# Shaping a minibinder against a bacterial bifunctional nuclease family protein

The starting design is an 81-residue minibinder that rests its third strand and second helix against a bacterial protein of the bifunctional nuclease family. All structures and binding effects here are computed predictions, not measurements.

Target sequence: MLPAQVRMLAFDIKANTPVIVLEVGKDRIVPIWIGVAEARAIAMALAGLKPVRPMSHDLMKEIVDGLDAKLERVVITGIREDIYYALLHINQQDRTIVVDARPSDSIALALRTSSPIFVSKDTPIVEETEKNKLFIELKNRLRAIRPEDIA

Starting binder sequence: EDEDDNKLVVHFKDSDGNPRTMTFEFVADDDDSLYFFSRITSEPAPPGADFEADAKSLRKALKKSPEARLFVLDLLALVEP

Modelled complex:
């Protein structure tokens, strides 16, 4: 398993869908195409925003908490028949429960619970090359923008 | 909000009162038109590492994809009062 971090949320014009980009190592990413509603849920978690009405992922977190359980980790697994899937590893009173879930829901939940995200070795990984200058420049740009720089 | 051709920056506070910045930066790669949305952070960032994407390609891509435009507007609605 490779530790992963959410690098950014993007929109693929050709596919006309959002993409969550996971960083799984130096210059290595895993792009996952997701739906708009799922991308919105992830964006809210990245922004630290709570909706006026709880979203499904906020409710999932509250259910896990209410059962005295903990989301220990999320594992994004490889492709079966062109479909990504994920496993939620949930601990409850010395019992480990593994739940099959969509990567989008798993990531949205992991961000809300501050749980680590991993990617299995079976998952296709895109290596950044010198032709991926945009990722390098975007990374520098993320580090250059501060809240106090805007009036 | 500012109207830089390739960047829109929005400062806000999250639900816990922490300052955050949401940046919409429209960048196209060589073969694909991908829009990059900066992750919002409460950490100070180093100054002066801004870059300019091809603004012509970015504007063209937004005009070609009403869905991308709506997606950006939906995210903006999250942080505006």
């Amino acid at each position: 398993m490779l530790p992963a971090q959410v690098r950014m949320l993007a929109f693929d014009i050709k596919a006309n869908t959002p993409v969550i980009v996971l960083e799984v190592g130096k210059d290595r990413i895993v792009p996952i195409w997701i739906g708009v509603a799922e991308a919105r849920a992830i964006a809210m978690a990245l922004a630290g925003l709570k909706p006026v009405r709880p979203m499904s992922h906020d409710l999932m977190k509250e259910i896990v908490d209410g059962l005295d359980a903990k989301l220990e980790r999320v594992v994004i697994t490889g492709i079966r028949e062109d479909i990504y899937y994920a496993l939620l590893h949930i601990n409850q009173q010395d019992r480990t429960i593994v739940v099959d879930a969509r990567p989008s829901d798993s990531i949205a939940l992991a961000l809300r619970t501050s749980s680590p995200i991993f990617v299995s070795k079976d998952t296709p990984i895109v290596e950044e090359t010198e032709k991926n200058k945009l990722f390098i420049e975007l990374k520098n740009r993320l580090r250059a923008i501060r809240p106090e720089d805007i009036a | 909000e500012d109207e830089d051709d390739n960047k829109l920056v929005v400062h806000f506070k999250d639900s816990d009162g922490n300052p955050r910045t949401m940046t919409f930066e429209f960048v196209a790669d060589d073969d694909d038109s991908l829009y990059f949305f900066s992750r919002i952070t409460s950490e100070p960032a180093p100054p002066g590492a801004d870059f300019e994407a091809d603004a012509k390609s970015l504007r063209k891509a937004l005009k070609k994809s009403p869905e991308a435009r709506l997606f950006v507007l939906d995210l903006l609605a999250l942080v505006e009062p």

Target residues are always identified as such; all others belong to the binder. The third strand, from Leu34 to Phe37, lies across target Ala10 to Ile13 and reaches target Phe135 and Leu138. On the second helix, Phe71 sits among target Leu9, Phe11, Pro18 and Ala39, while Asp74 forms a salt bridge with target Arg40. Phe12, Asp14 and Ser15 meet the target stretch from Ala47 to Lys50.

Each step edits the parent, meaning the best design so far.

## The third strand and its surroundings

What do His11→Ser, Asp14→Asn and Pro46→Arg do together? Predicted binding is about the same, and the parent stays. Positions 11 and 46 have no lasting target contact before or after. On the first strand, Asn14 rests against target Gly48 as aspartate does, suggesting that this contact needs no charge. The binder shifts, and Leu34 leaves target Asp12.

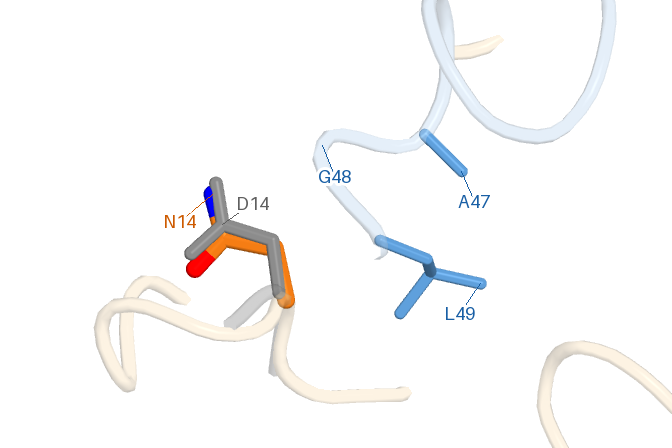
Asp14→Asn is shown beside target Ala47, Gly48 and Leu49, with the old side chain gray, the new one orange and target residues blue. Dashes in these pictures mark polar contacts in a single prediction; a bond that most other predictions lack is treated as absent in the text.

How does the design fare with Leu34→Lys and Ala45→Asp? The pair is expected to hurt and is dropped. In the parent, Leu34 touches target Asp12, while loop residue Ala45 has no steady partner. Lysine might seem a natural match for that aspartate, but the variant cannot be placed reliably, so contacts cannot explain the loss.

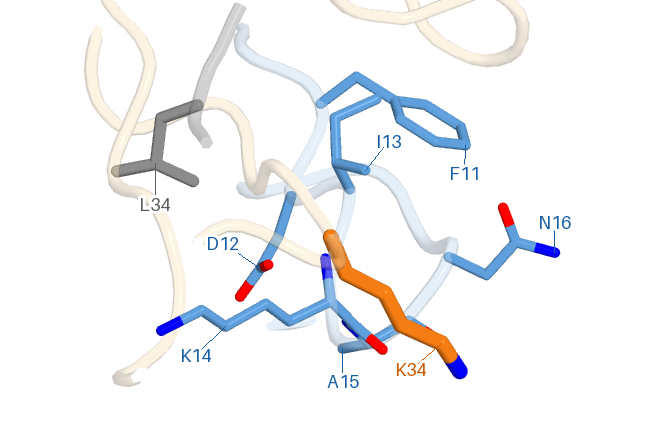
Leu34→Lys is shown near target Asp12, Ile13 and Lys14, with the variant laid onto the parent's pose.

What follows from Tyr35→Phe, Glu43→Tyr and Ala45→Pro? Expected affinity hardly moves, so the parent remains. Position 35 trades target Ile13 for target Asp12, Phe135, Lys139 and Leu142, while the edited loop positions stay unengaged. As the binder shifts, Phe36 gains a backbone hydrogen bond to target Phe11 but leaves target Phe135. Gains and losses may cancel.

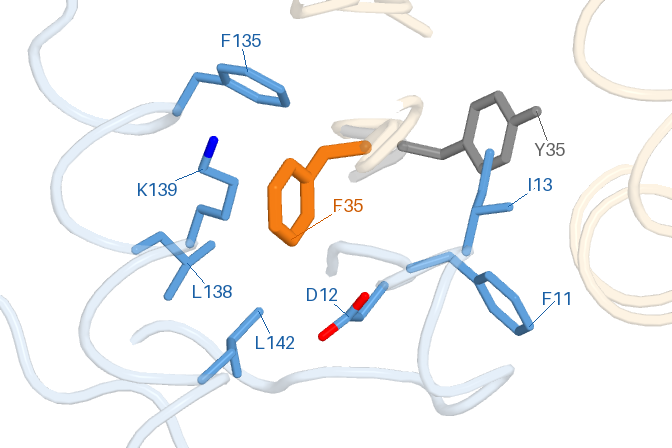
Tyr35→Phe appears with target Asp12, Ile13, Phe135, Lys139 and Leu142.

Do Glu25→Asp, Phe36→Leu and Glu67→Asn make a difference? The modelled interface is about as good as before, and the edits are not kept. Leu36 gives up target Phe135 and Leu138 to pair with the backbone of target Phe11. Asn67 adds a hydrogen bond to target Asn16, and position 25 stays out of contact. Phe37 loses target Phe11 in the shifted pose, possibly offsetting the new bonds.

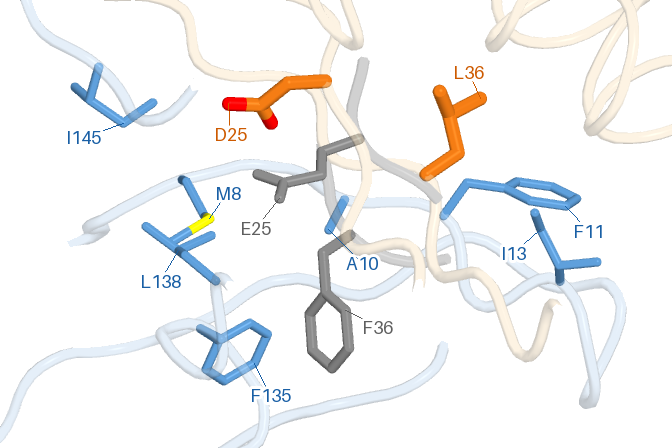
Phe36→Leu and Glu25→Asp are drawn with target residues including Phe11, Phe135 and Leu138.

What about Tyr35→Trp, Phe36→Leu and Glu67→Gly? This combination is predicted to bind better and becomes the parent. The broad tryptophan ring lies against target Asp12 and Phe135, where tyrosine meets target Ile13, and Gly67 only brushes target Phe11 and Asn16. The binder resettles, with backbone hydrogen bonds from Leu36 to target Phe11, Ser38 to target Leu9, and a further bond from Arg20 to the backbone of target Leu46.

Longer strand-to-strand pairing is a plausible reason for the gain, though no single edit can take the credit.

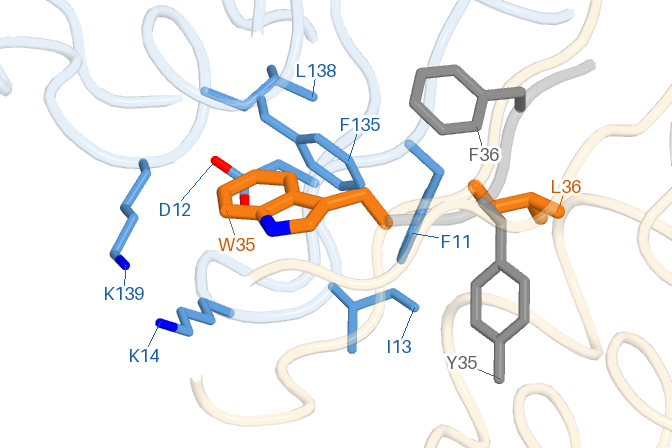
Tyr35→Trp and Phe36→Leu are shown near target Phe11, Asp12 and Phe135, with the old binder laid onto the new pose.

What does Ser38→Ile do alone? It is expected to enhance affinity greatly and is carried forward. The backbone hydrogen bond to target Leu9 persists, and the side chain now nestles against that leucine too. Phe71 also gains target Val36. Isoleucine branches close to the backbone, a shape that suits strands, and probably buries nonpolar surface that small, polar serine leaves uncovered.

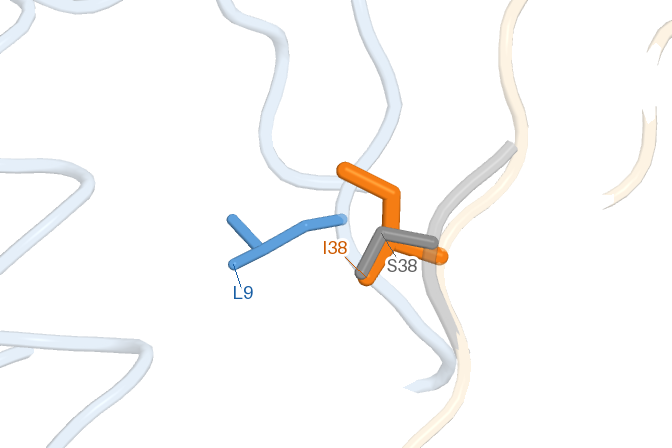
Ser38→Ile is shown beside target Leu9.

How do Leu34→Gln and Leu75→Phe compare with this parent? The modelled interface deteriorates sharply, and both are discarded. Gln34 preserves leucine's backbone bond and contact with target Ile13. On the second helix, Leu75 only grazes target Ala43, whereas Phe75 leans on target Leu49. The pose shifts, separating Arg39 from target Met8 and Phe71 from target Val36. The larger ring may displace the binder, but glutamine could also contribute.

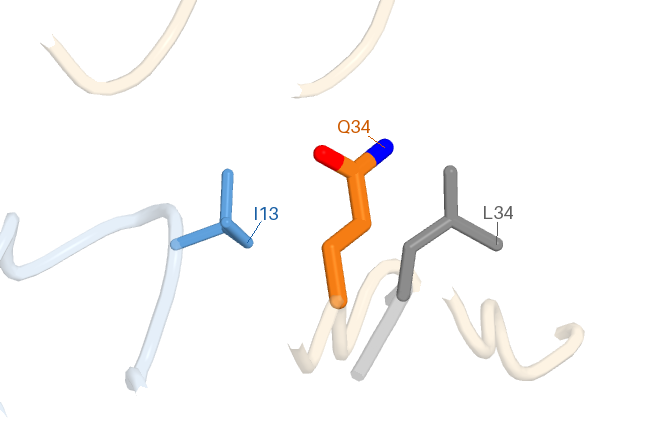
Leu34→Gln is shown beside target Ile13.

What happens with Ser33→Glu? Predicted affinity is essentially level, so serine stays. Serine makes only glancing contact with target Lys14, while glutamate forms salt bridges with target Lys14 and Lys139. Charged groups must shed some water to pair, a cost that may consume the benefit here.

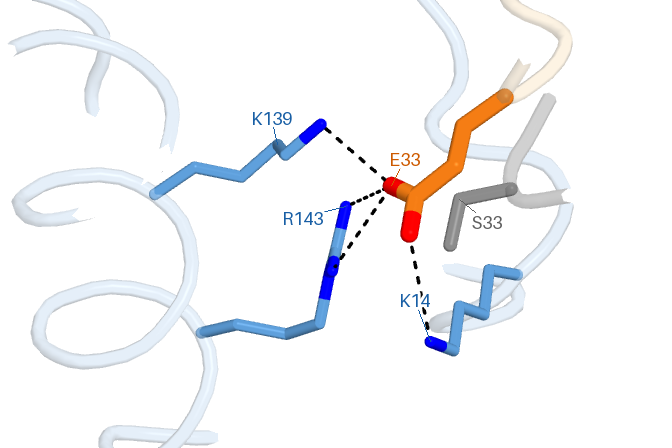
Ser33→Glu appears with target Lys14, Lys139 and Arg143.

## The nonpolar face of the sheet and second helix

What comes of Phe12→Lys, Asp31→Glu and Ile40→Ala? The variant is far less likely to bind, by the model, and is set aside. Lys12 loses phenylalanine's contact with target Ala47, Glu31 loses aspartate's salt bridge to target Arg143, and the shortened Ala40 keeps target Ala47 but not Leu46. The binder moves, breaking hydrogen bonds from Ser15 to target Gly48 and Arg20 to target Leu46. Removing nonpolar bulk may loosen this whole edge, though the edits cannot be separated.

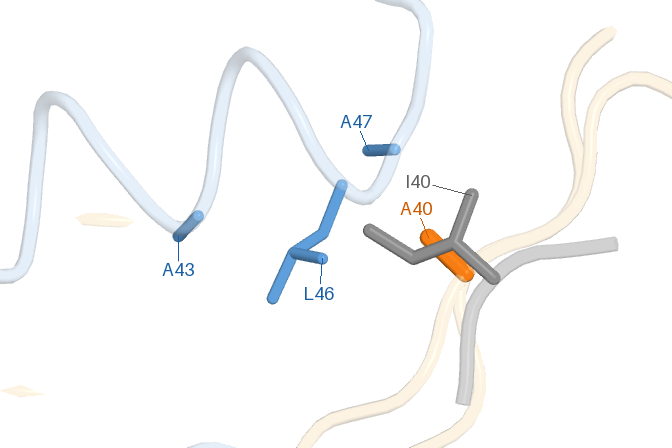
Ile40→Ala is drawn with target Ala43, Leu46 and Ala47.

Where do Lys13→Arg and Ile38→Leu lead? They are expected to reduce affinity, and the parent stands. Position 13 skims target Leu49 either way, and Leu38 retains the bond and contact with target Leu9. Yet the pose shifts: Leu75 gains target Ala43, while Arg39 loses target Met8 and Phe71 loses target Val36 and Ala39. Side-chain shape at 38 may therefore matter as well as greasiness.

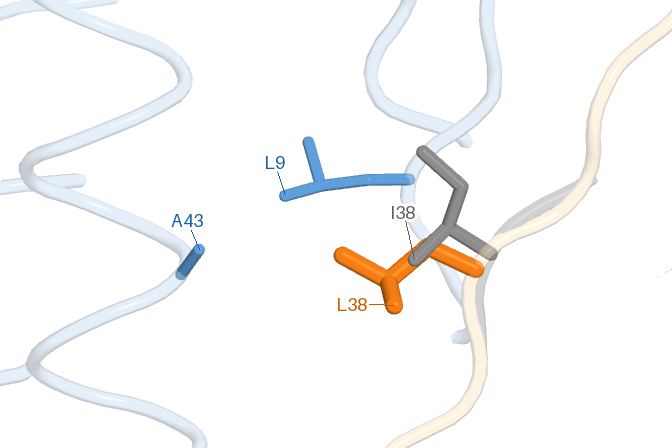
Ile38→Leu is shown with target Leu9 and Ala43.

What is the effect of Ala68→Val? The design is predicted to bind worse, so alanine remains. On the second helix, alanine fits against target Phe11 and Ile13. Valine keeps only the former, and Ser65 also loses target Ile13. The extra methyl groups probably crowd a snug site.

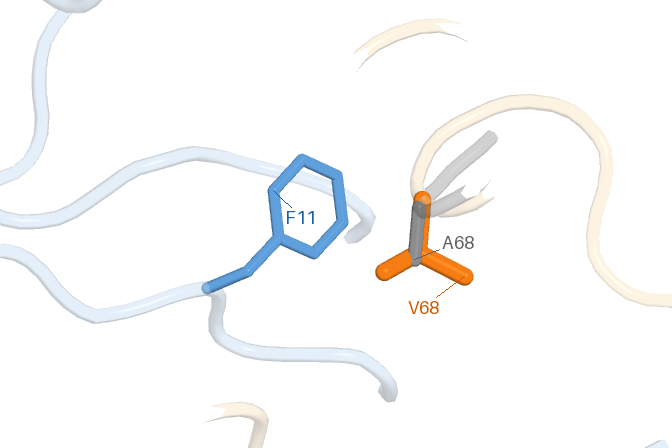
Ala68→Val is shown beside target Phe11, with the old binder laid onto the new pose.

How does the helix respond to Phe71→Leu and Leu78→Gln? The modelled interface deteriorates, and neither is kept. Leu71 holds target Phe11 and Ala39 and adds target Arg40, but loses target Pro18 and Val36. Gln78 retains target Met44 without Arg40, and Ile38 no longer presses on target Leu9. New hydrogen bonds elsewhere, including Ser65 to target Asn16, apparently fail to repay the lost nonpolar contact.

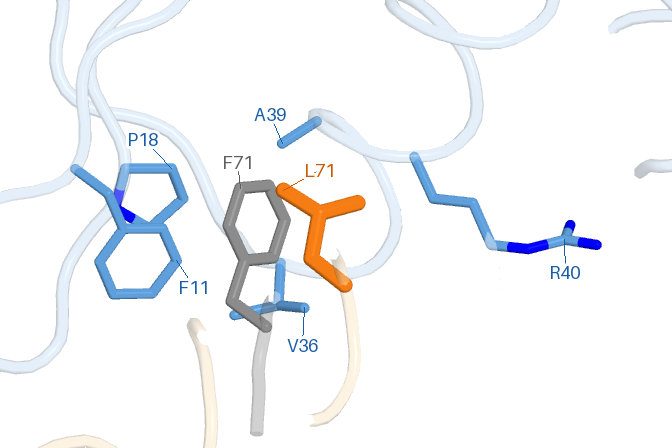
Phe71→Leu appears among target Phe11, Pro18, Val36, Ala39 and Arg40.

What results from Asp14→Asn, Arg20→His and Ile38→Tyr? This step is expected to hurt badly and is rejected. Asn14 still meets target Gly48, but His20 lacks arginine's hydrogen bond to the backbone of target Leu46. Tyr38 keeps target Leu9 and reaches target Ala43, bonding to its backbone. Meanwhile Arg39 loses target Met8, and Phe71 loses target Val36 and Ala39. The same losses accompany Leu38, hinting that isoleucine suits its neighbours better, although His20 may share the blame.

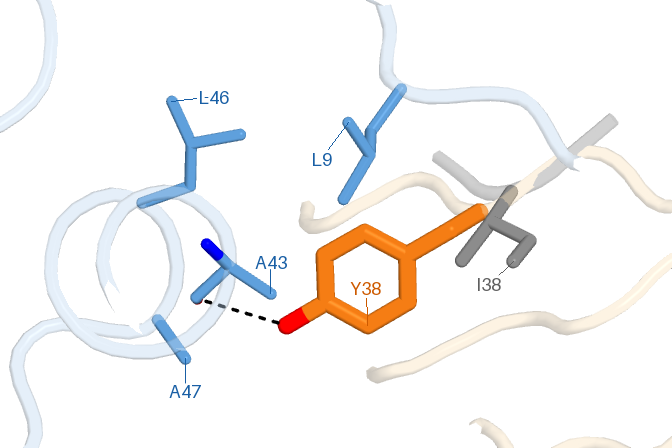
Ile38→Tyr is drawn with target Leu9, Ala43, Leu46 and Ala47.

And Phe71→Tyr on its own? It makes binding less likely, by the model, so phenylalanine stays. The ring still meets target Phe11, Pro18 and Ala39 but loses target Val36. Ile38 gains target Ala10, while Ser65 leaves target Ile13. The added hydroxyl probably fits poorly in a nonpolar pocket where it finds no hydrogen-bond partner.

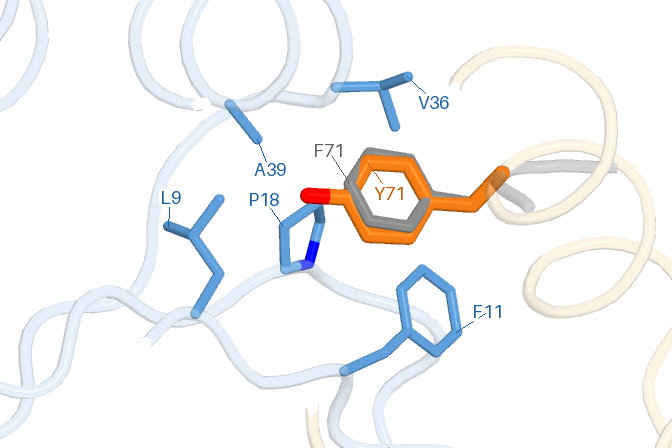
Phe71→Tyr appears among target Leu9, Phe11, Pro18, Val36 and Ala39.

## The charged rim and flanking positions

What do Ser33→Asp and Val79→Ala bring? They are expected to help, and both enter the parent. Asp33 replaces a faint contact with target Lys14 by salt bridges to target Lys139 and Arg143. Position 79 only grazes target Leu49 in either form. Asp31 gains target Ile136, while Ala68 loses target Ile13.

Glutamate at 33 also forms salt bridges without a predicted gain, so charge alone seems insufficient. Aspartate's shorter reach may suit this target helix, or the smaller Ala79 may contribute.

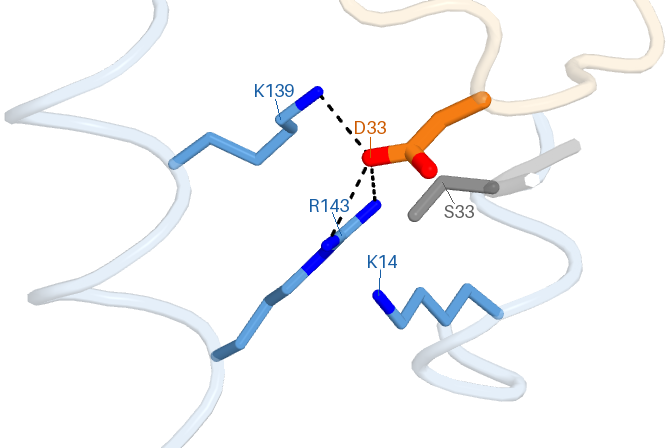
Ser33→Asp is shown with target Lys14, Lys139 and Arg143.

How do Val27→Gln, Ala61→Val and Leu78→Gln turn out? The variant is predicted to bind much worse and is dropped. Gln27 comes just within reach of target Phe135, and position 61 stays off the interface. Gln78 again keeps target Met44 but loses target Arg40. Asp31 also leaves target Ile136, and Trp35 leaves target Val19. Both steps containing Gln78 fare poorly, suggesting a preference for leucine, but neither isolates it.

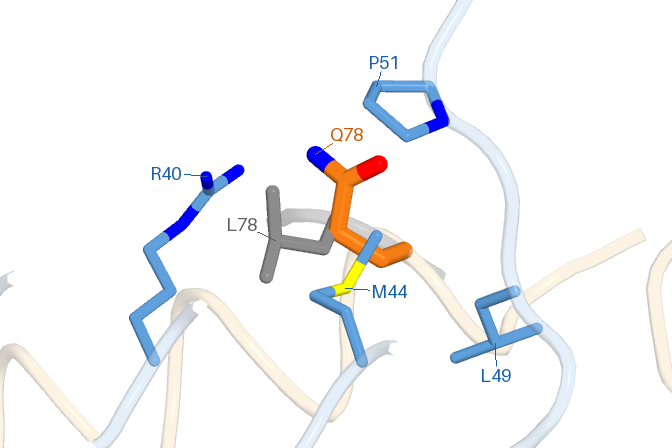
Leu78→Gln is drawn with target Arg40, Met44, Leu49 and Pro51.

What if Ser15→Ala is paired with Gly48→Pro in the binder's loops? The pair is expected to reduce affinity, leaving the parent in place. Ala15 keeps the backbone bond to target Gly48 and still touches target Lys50, but loses serine's hydrogen bond to that lysine's backbone. The missing hydroxyl may explain the result. Binder position 48 has no steady target contact either way, though proline could strain its loop.

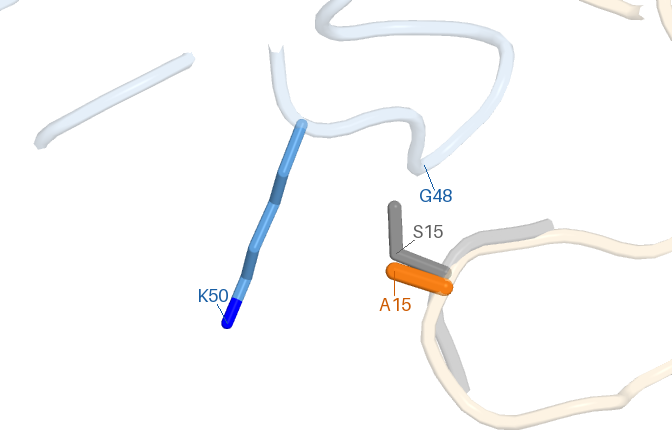
Ser15→Ala is shown near target Gly48 and Lys50, with the old binder laid onto the new pose.

Does Lys60→Glu, on the first helix, matter? It is expected to hurt, so lysine is retained. Neither side chain engages the target consistently. Elsewhere Leu36 adds contact with target Phe11, and Asp74 with target Arg40, so the contacts do not explain this outcome.

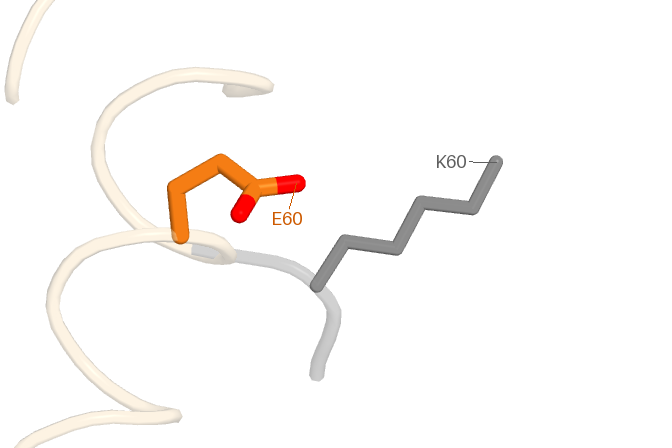
Lys60→Glu is shown with the old binder laid onto the new pose and no target residue close enough to draw.

What does Phe37→Leu do on the third strand? The design is predicted to bind worse, and the edit is not adopted. Phenylalanine spans target Met8 and Ala10, whereas leucine meets target Met8 and Leu134. Although Asp30 gains target Ile136 and Leu36 settles against target Phe11, the flat ring probably covers the target strand better.

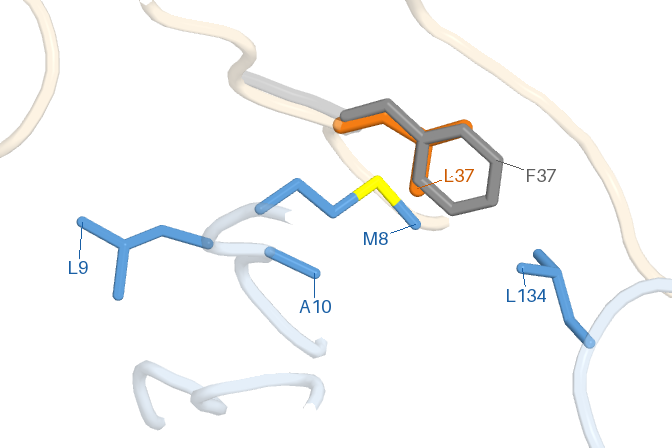
Phe37→Leu appears with target Met8, Leu9, Ala10 and Leu134.

## The whole interface

The best design overall carries Ser33→Asp, Tyr35→Trp, Phe36→Leu, Ser38→Ile, Glu67→Gly and Val79→Ala. It is predicted to bind far better than the start, with a confidently modelled interface.

Final binder sequence: EDEDDNKLVVHFKDSDGNPRTMTFEFVADDDDDLWLFIRITSEPAPPGADFEADAKSLRKALKKSPGARLFVLDLLALAEP

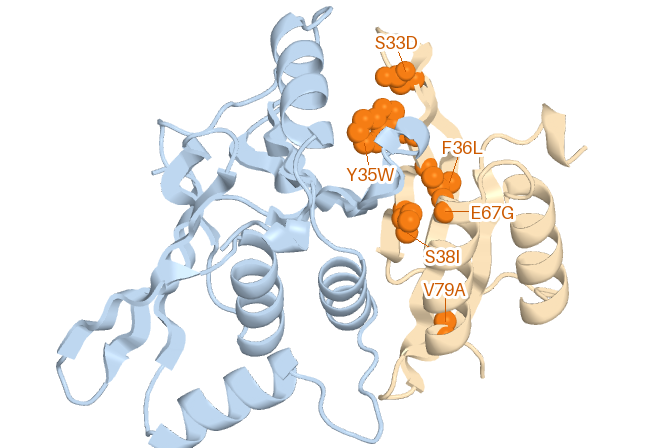
The final complex is shown with the target pale blue, the binder pale orange and side chains that differ from the start as orange spheres.

The predictions favor a strand whose backbone pairs through positions 34, 36 and 38 with target Ile13, Phe11 and Leu9. Isoleucine at 38 is the clearest individual gain. Single edits also support phenylalanine at 37 and 71 and small alanine at 68. Evidence from grouped edits points to nonpolar bulk at 12, 40 and 78, and to tryptophan at 35, which finally lies against target Ala10, Phe11, Asp12, Val19 and Trp33.

Around that core, the favored design has Ser15 and Arg20 bonding to the target backbone, and Asp33 facing target Lys139 and Arg143. The predictions argue against extra bulk at 68, a hydroxyl on the ring at 71, leucine at 37, charge reversal at 60 and, less certainly, leucine or tyrosine at 38. Above all, they discourage giving up a close nonpolar fit in exchange for extra polar bonds.